# Reshaping a minibinder's interface with the protease Prp

The starting design was a helical minibinder of 67 residues, set against a mostly helical face of the ribosomal processing cysteine protease Prp from Mycoplasmatota. Every structure and every verdict on binding here came from prediction, not measurement.

Target sequence: MTKATFDYQIPESIRFEIVGHAHFAKKGQDIVCSAISTAVFTTLNLLDNILEKEQYQLNSDEQKGIIQYAIKEPHEIVIKIVDNLYRILAMIAEDYPNNLKLTKKIAQN

Starting design: DEELEELMIEAMASTVYNGYLGKSPEEFKKKKPKTKKLLKEALKEFEENGGTFIDFFKKFAEAIKNV

Modelled complex:
Amino acid sequence: MTKATFDYQIPESIRFEIVGHAHFAKKGQDIVCSAISTAVFTTLNLLDNILEKEQYQLNSDEQKGIIQYAIKEPHEIVIKIVDNLYRILAMIAEDYPNNLKLTKKIAQN
Amino acid sequence: DEELEELMIEAMASTVYNGYLGKSPEEFKKKKPKTKKLLKEALKEFEENGGTFIDFFKKFAEAIKNV
Repeated sequence: MTKATFDYQIPESIRFEIVGHAHFAKKGQDIVCSAISTAVFTTLNLLDNILEKEQYQLNSDEQKGIIQYAIKEPHEIVIKIVDNLYRILAMIAEDYPNNLKLTKKIAQN
Repeated sequence: DEELEELMIEAMASTVYNGYLGKSPEEFKKKKPKTKKLLKEALKEFEENGGTFIDFFKKFAEAIKNV
């Protein structure tokens, strides 16, 4: 079970966390996990090309399969990139609800 | 938004080629045009015919496995 949380509650910031994601270590044996990992790492690759080190914080724990990403004052294009990751994960969670739980936290007001 | 789409295509192509398939970055530079072309074709098929994201991922990864 992979859990993904996207947190937009803090003004002018975006946070997302992926827990229980596996590495590519067992190629082709867990296709749902591989697809999730591909979407996540594609997004990280994009953000690495666009953001300066001072604009984000990335924490990872490979043993627990945890990725935590926080972006300060995201530009419009950065927001679109994160929204794209959410949309892809939503498609996967719809078809494979036992493999992925997806949560989006939105500020009220 | 055409520029964002190209960045997405290149990022996904490299992630699958280098990360999922474990092939070298140097080889990706040589195979990038063909890998990106195959990704665009797979995405177009996915958009037109539907199906699951997983089916799309499997088709794309298999198409470039020997590229």

Along the binder's first helix, Leu4 rested on target Ile81, Met8 and Ala11 on target Leu46, and Tyr20 on target Phe24 and Ser34. Binder Ser14 hydrogen-bonded to target Asn45, while binder Thr15 lay against target Thr38 and Phe41 and hydrogen-bonded to Thr42.

Thr52, in a binder loop, met target Asp95. In the binder's third helix, Phe53 contacted target Ala35, Ile88 and Ile92, and Ile54 contacted target Ile31, Val32 and Tyr96. Binder Phe57 covered target Ile31, Ser34, Ala35 and Thr38, and binder Lys58 also leaned on Ile31.

Each trial was compared with the parent, the best design up to that point. Replacements were carried forward only when they improved on it.

## Trial 1: F57G

Summary for F57G: a large predicted setback. The binder's ring had covered target Ile31, Ser34, Ala35 and Thr38, and without it no reliable pose emerged. Glycine probably left that surface bare and may also have loosened the helix.

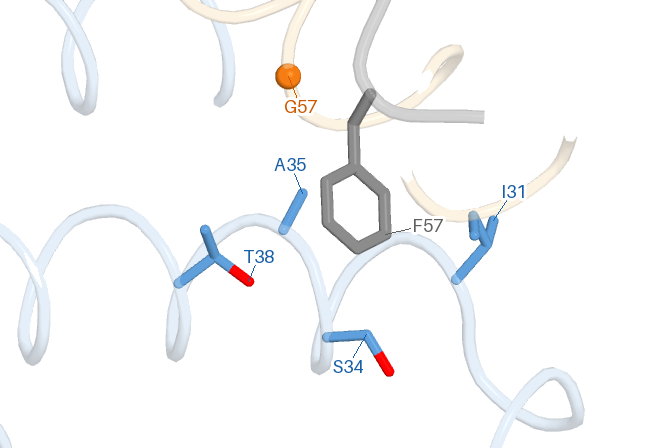
F57G laid onto the parent's pose, with the old side chain in gray, the new residue in orange, and target Ile31, Ser34, Ala35 and Thr38 in blue. These views use one predicted model apiece and draw its polar contacts as dashes; a bond that most other predictions lack is treated as absent in the text.

## Trial 2: M12F and G19R

M12F with G19R was likely a large improvement, and the variant became the parent. Binder Met12 had only grazed target Thr42, whereas phenylalanine settled against Thr38 and Thr42. Binder Gly19 had hardly reached target Phe24, whereas arginine lay against Phe41. Elsewhere, binder Met8 gained target Asn84, and binder Tyr20 lost target Phe24. Both larger side chains plausibly filled unused space, but their contributions could not be separated.

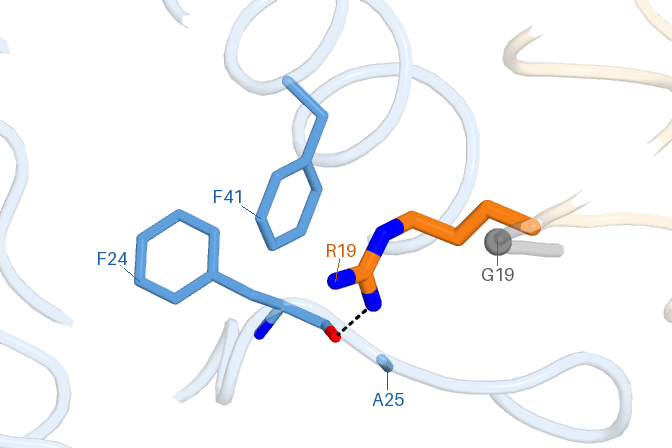
G19R beside target Phe24, Ala25 and Phe41.

## Trial 3: F53V and F57H

The F53V and F57H replacements sharply reduced predicted affinity for the target. Binder Phe53 had touched target Ala35, Ile88, Met91 and Ile92, but valine reached only Met91 and Ile92. Binder His57 kept target Ala35 and Thr38, hydrogen-bonding to the latter, but lost Ile31 and Ser34. Phe46, in the binder's second helix, also left target Met91. The new bond apparently could not repay the lost packing.

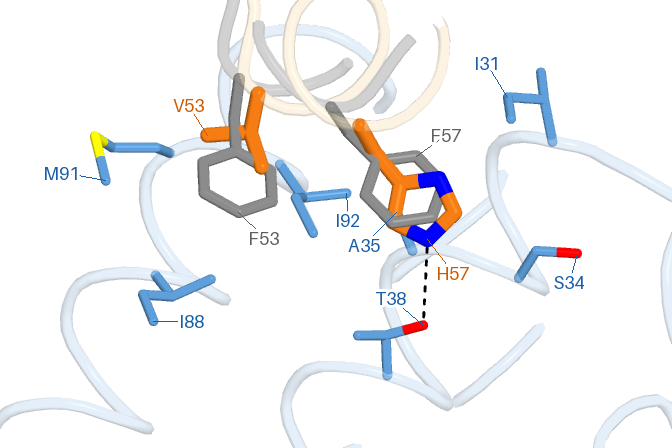
F53V and F57H among target Ile31, Ser34, Ala35, Thr38, Ile88, Met91 and Ile92.

## Trial 4: T15N

For the binder carrying T15N, modelled association was strongly disfavored relative to the parent. Asparagine preserved the hydrogen bond to target Thr42 but lay against Phe41 instead of Thr38. Binder Tyr20 gained target Ile31, while binder Leu4 and Ala11 lost target Lys80 and Leu46, respectively. Threonine's compact, partly nonpolar shape seemed to matter alongside its hydrogen bond.

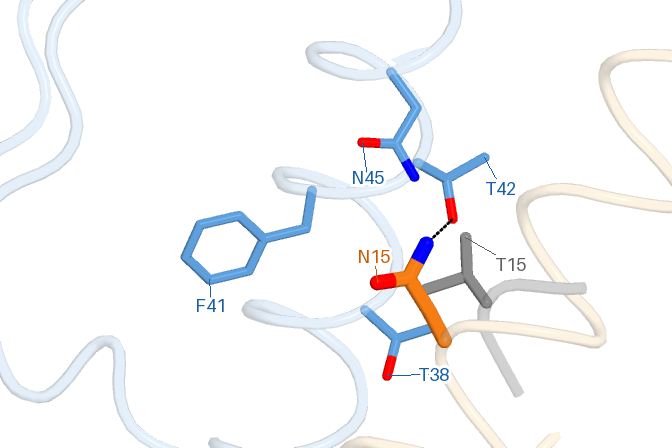
T15N with target Thr38, Phe41, Thr42 and Asn45.

## Trial 5: V16A and K58L

Summary for V16A with K58L: a predicted setback. Binder position 16 still only brushed target Thr38, and Leu58 met target Ile31 as lysine had. Binder Thr15, Tyr20 and Ile54 even gained contacts with target Thr42, Ile31 and Ile92, respectively. The contacts did not explain the decline.

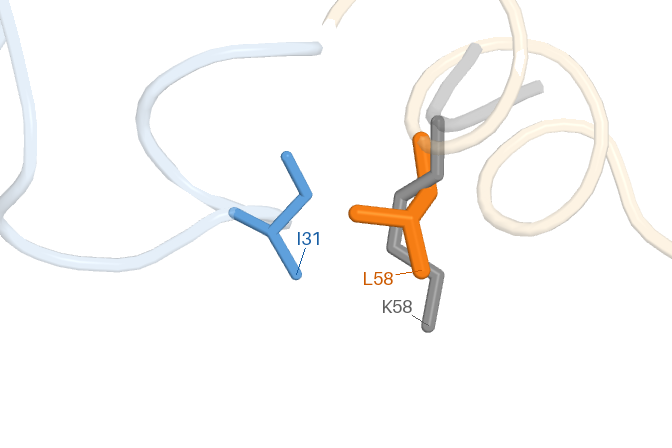
K58L next to target Ile31.

## Trial 6: L7W

L7W was likely a wash, so leucine stayed. In the binder's first helix, Leu7 had skimmed target Leu46, while tryptophan rested on target Ile50. Reaching another hydrophobic residue did not by itself improve predicted binding.

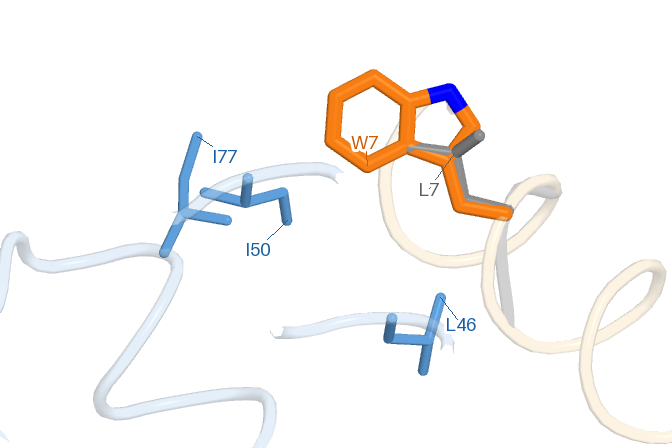
L7W near target Leu46, Ile50 and Ile77.

## Trial 7: I54R

The I54R replacement greatly reduced predicted affinity. Binder Ile54 had nestled among target Ile31, Val32 and Tyr96, and the variant could not be placed with confidence. A long, charged side chain probably suited neither the shape nor the chemistry of this nonpolar patch.

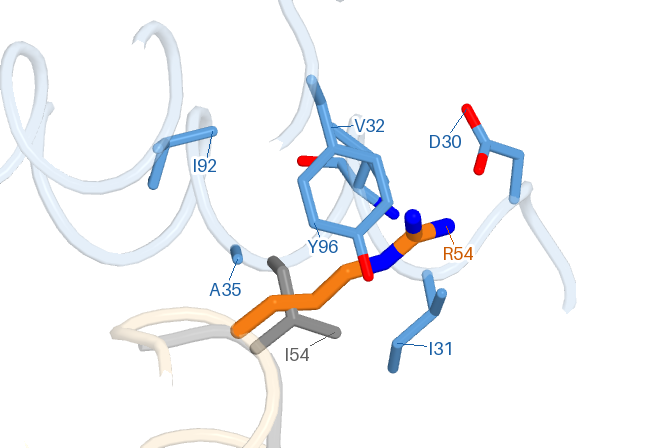
I54R laid onto the parent's pose, with target Asp30, Ile31, Val32, Ala35, Ile92 and Tyr96.

## Trial 8: F12L and F53V

With F12L and F53V, computed association was heavily disfavored relative to the parent. Binder Phe12 had covered target Thr38 and Thr42, and binder Phe53 had spanned target Ala35, Ile88, Met91 and Ile92. Shrinking both left no dependable pose, plausibly because two binder helices lost packing at once.

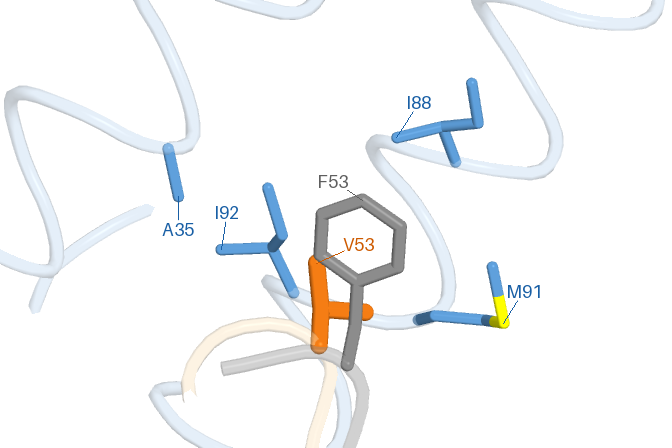
F53V with target Ala35, Ile88, Met91 and Ile92.

## Trial 9: F57I

Summary for F57I: a large computed setback. The binder gave up the ring lying across target Ile31, Ser34, Ala35 and Thr38, and its placement became uncertain. Hydrophobicity alone seemed insufficient, since a branched side chain cannot reproduce a broad, flat face.

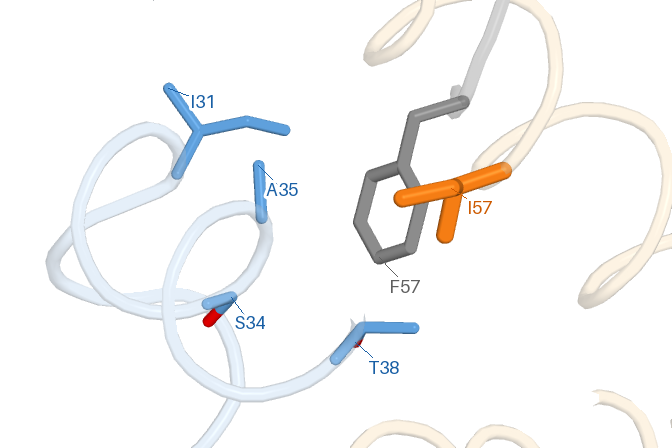
F57I with target Ile31, Ser34, Ala35 and Thr38.

## Trial 10: L21F and F53L

L21F with F53L was likely a major setback. Position 21, in the binder's first helix, remained at the fringe of target Lys27. Binder Leu53 retained target Ile88, Met91 and Ile92 but lost Ala35, while binder Phe46 and Thr52 parted from target Met91 and Asp95, respectively. These losses pointed toward position 53, although the pair did not isolate it.

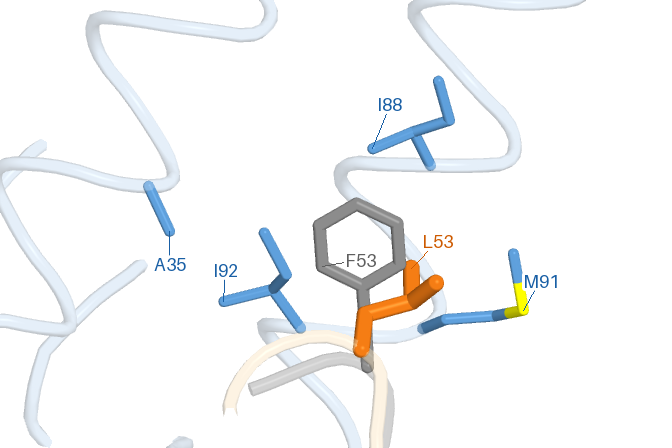
F53L beside target Ala35, Ile88, Met91 and Ile92.

## Trial 11: F53M

The F53M replacement markedly lowered expected affinity. Like leucine, methionine held target Ile88, Met91 and Ile92 but missed Ala35, and binder Phe46 again lost target Met91. Binder Thr15 gained packing against target Thr42. This single change suggested that the ring was needed to bridge from target Ala35 to the helix bearing Ile88.

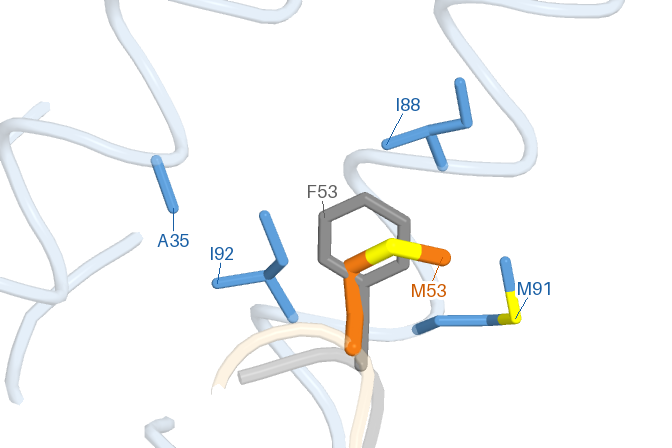
F53M among target Ala35, Ile88, Met91 and Ile92.

## Trial 12: I54L

For the binder carrying I54L, predicted association was strongly disfavored relative to the parent. Leucine kept target Ile31, Val32 and Tyr96 and added Ala35 and Ile92, so the contacts offered no clear explanation. Isoleucine's branching may simply have fitted better, as touching more residues need not mean packing well.

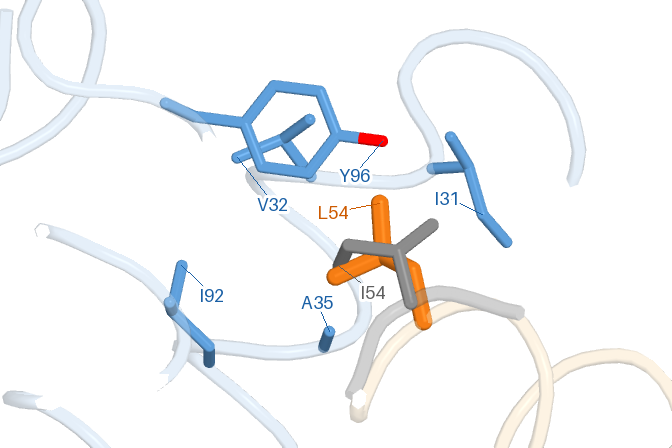
I54L with target Ile31, Val32, Ala35, Ile92 and Tyr96.

## Trial 13: F57L

Summary for F57L: a large setback in predicted binding. Leucine retained target Ala35 but surrendered Ile31, Ser34 and Thr38. New contacts from binder Thr15, Tyr20 and Ile54 to target Thr42, Ile31 and Ala35, respectively, did not compensate. As with glycine and isoleucine, the likely problem was losing the ring's breadth.

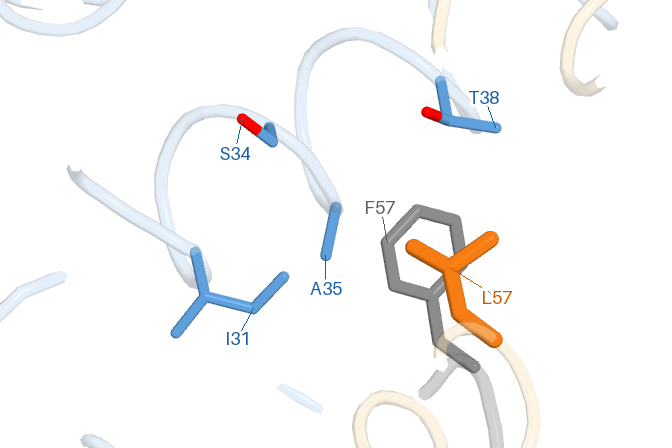
F57L beside target Ile31, Ser34, Ala35 and Thr38.

## Trial 14: M8W

M8W was likely an improvement, and it was carried forward. In the parent, binder Met8 had contacted target Ile81 and Asn84. Tryptophan instead lay against target Thr42, Leu46 and Ile88. Its wide indole ring plausibly filled the largely nonpolar space between two target helices better than a slender methionine.

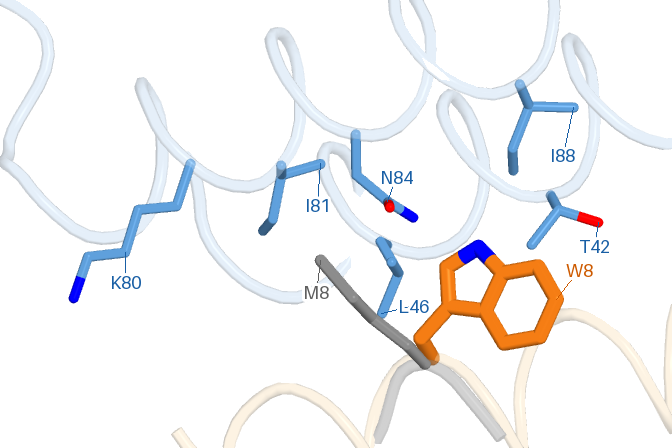
M8W among target Thr42, Leu46, Lys80, Ile81, Asn84 and Ile88.

## Trial 15: T15W

The T15W replacement reduced predicted affinity relative to the new parent. Tryptophan kept target Thr38 and Phe41 and reached Phe24, but hydrogen-bonded to Thr38 instead of Thr42. Binder Leu7 and Ala11 gained target Leu46 and Thr42, respectively, while binder Leu4 lost target Lys80 and binder Arg19 lost target Phe41. The extra bulk may have disturbed an arrangement that threonine fitted neatly.

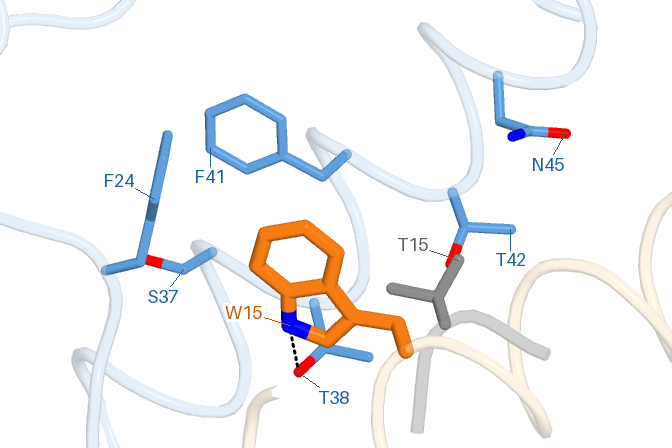
T15W with target Phe24, Ser37, Thr38, Phe41, Thr42 and Asn45.

## Trial 16: R19F

For the binder carrying R19F, modelled association was on par with the parent, and arginine stayed. Phenylalanine kept target Phe41 and added Phe24, Ala25, Lys26 and Ser37. The backbones of binder Tyr20 and target Lys27 also formed a hydrogen bond. Why this wider footprint brought no gain was unclear, but the position tolerated two very different large side chains.

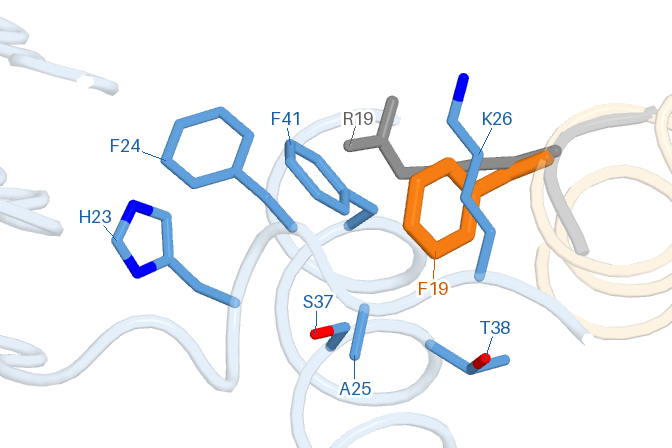
R19F near target Phe24, Ala25, Lys26, Ser37 and Phe41.

## Trial 17: T52W and F53V

Summary for T52W with F53V: a large predicted setback. Tryptophan in the binder's loop met target Asp95 just as threonine had. Binder Val53 again kept target Met91 and Ile92 while losing Ala35 and Ile88. The missing phenylalanine was the likelier cause, though T52W was not tested alone.

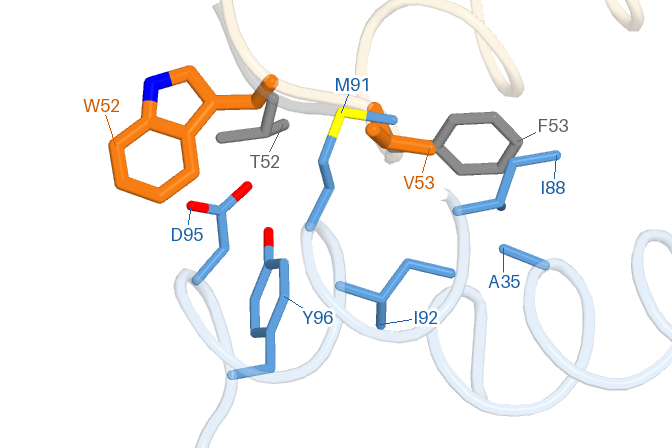
T52W and F53V with target Ala35, Ile88, Met91, Ile92, Asp95 and Tyr96.

## Trial 18: W8M and K58R

W8M with K58R was likely a setback. Restoring methionine at binder position 8 traded target Thr42, Leu46 and Ile88 for Asn84, and binder Arg58 only grazed target Ile31, where lysine had rested. The decline agreed with the earlier benefit of tryptophan, leaving arginine's own effect unresolved.

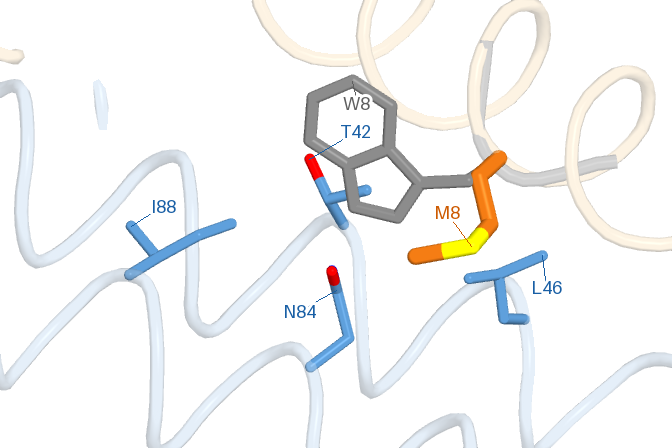
W8M beside target Thr42, Leu46, Asn84 and Ile88.

## Trial 19: L4I and V16Q

The L4I and V16Q replacements greatly reduced computed affinity. Binder Leu4 had touched target Ile77, Lys80 and Ile81, but isoleucine kept only Ile77. Binder Gln16 hydrogen-bonded to target Thr38, which valine had scarcely reached, while binder Thr15 lost its bond to target Thr42. Either the thinner packing or the rearranged hydrogen bonding could have been responsible.

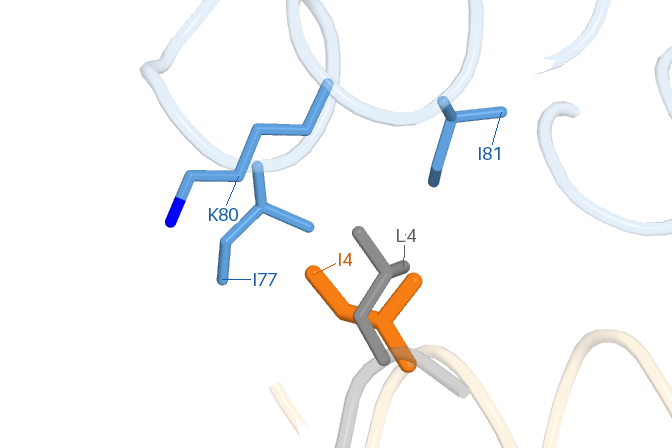
L4I with target Ile77, Lys80 and Ile81.

## The final design

The best design was the one from trial 14, carrying M8W, M12F and G19R, all in the first helix. It was predicted to bind far better than the starting design, and its interface was modelled with confidence.

Final design: DEELEELWIEAFASTVYNRYLGKSPEEFKKKKPKTKKLLKEALKEFEENGGTFIDFFKKFAEAIKNV

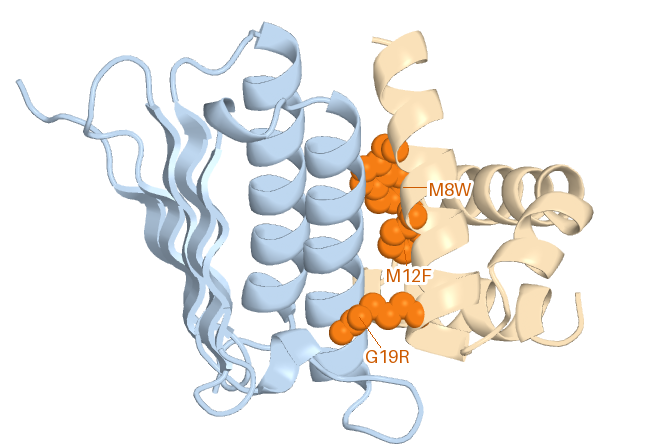
The final complex, with the target in pale blue, the binder in pale orange, and the side chains from M8W, M12F and G19R as orange spheres.

## What Prp wanted from a binder

The predictions favored a closely fitted hydrophobic cluster on the binder's third helix: phenylalanine at 53 between target Ala35, Ile88, Met91 and Ile92, isoleucine at 54 against target Ile31, Val32 and Tyr96, and phenylalanine at 57 across target Ile31, Ser34, Ala35 and Thr38. Even the conservative F53M, I54L and F57L each fared far worse.

On the binder's first helix, they favored tryptophan at 8 against target Thr42, Leu46 and Ile88, and a compact threonine at 15 hydrogen-bonded to target Thr42. Phenylalanine at binder position 12 and arginine at 19 helped as a pair, and phenylalanine served about equally well at 19, beside target Phe41. Support for keeping binder Leu4, Val16 and Lys58 was weaker, because they changed only alongside other residues.

The predictions argued against giving up the rings at binder positions 53 and 57, introducing charge or different branching at 54, and placing asparagine or tryptophan at 15. Extra contacts alone were a poor guide, and the favored side chains appeared to be those whose shapes matched the surface along and between the target's helices.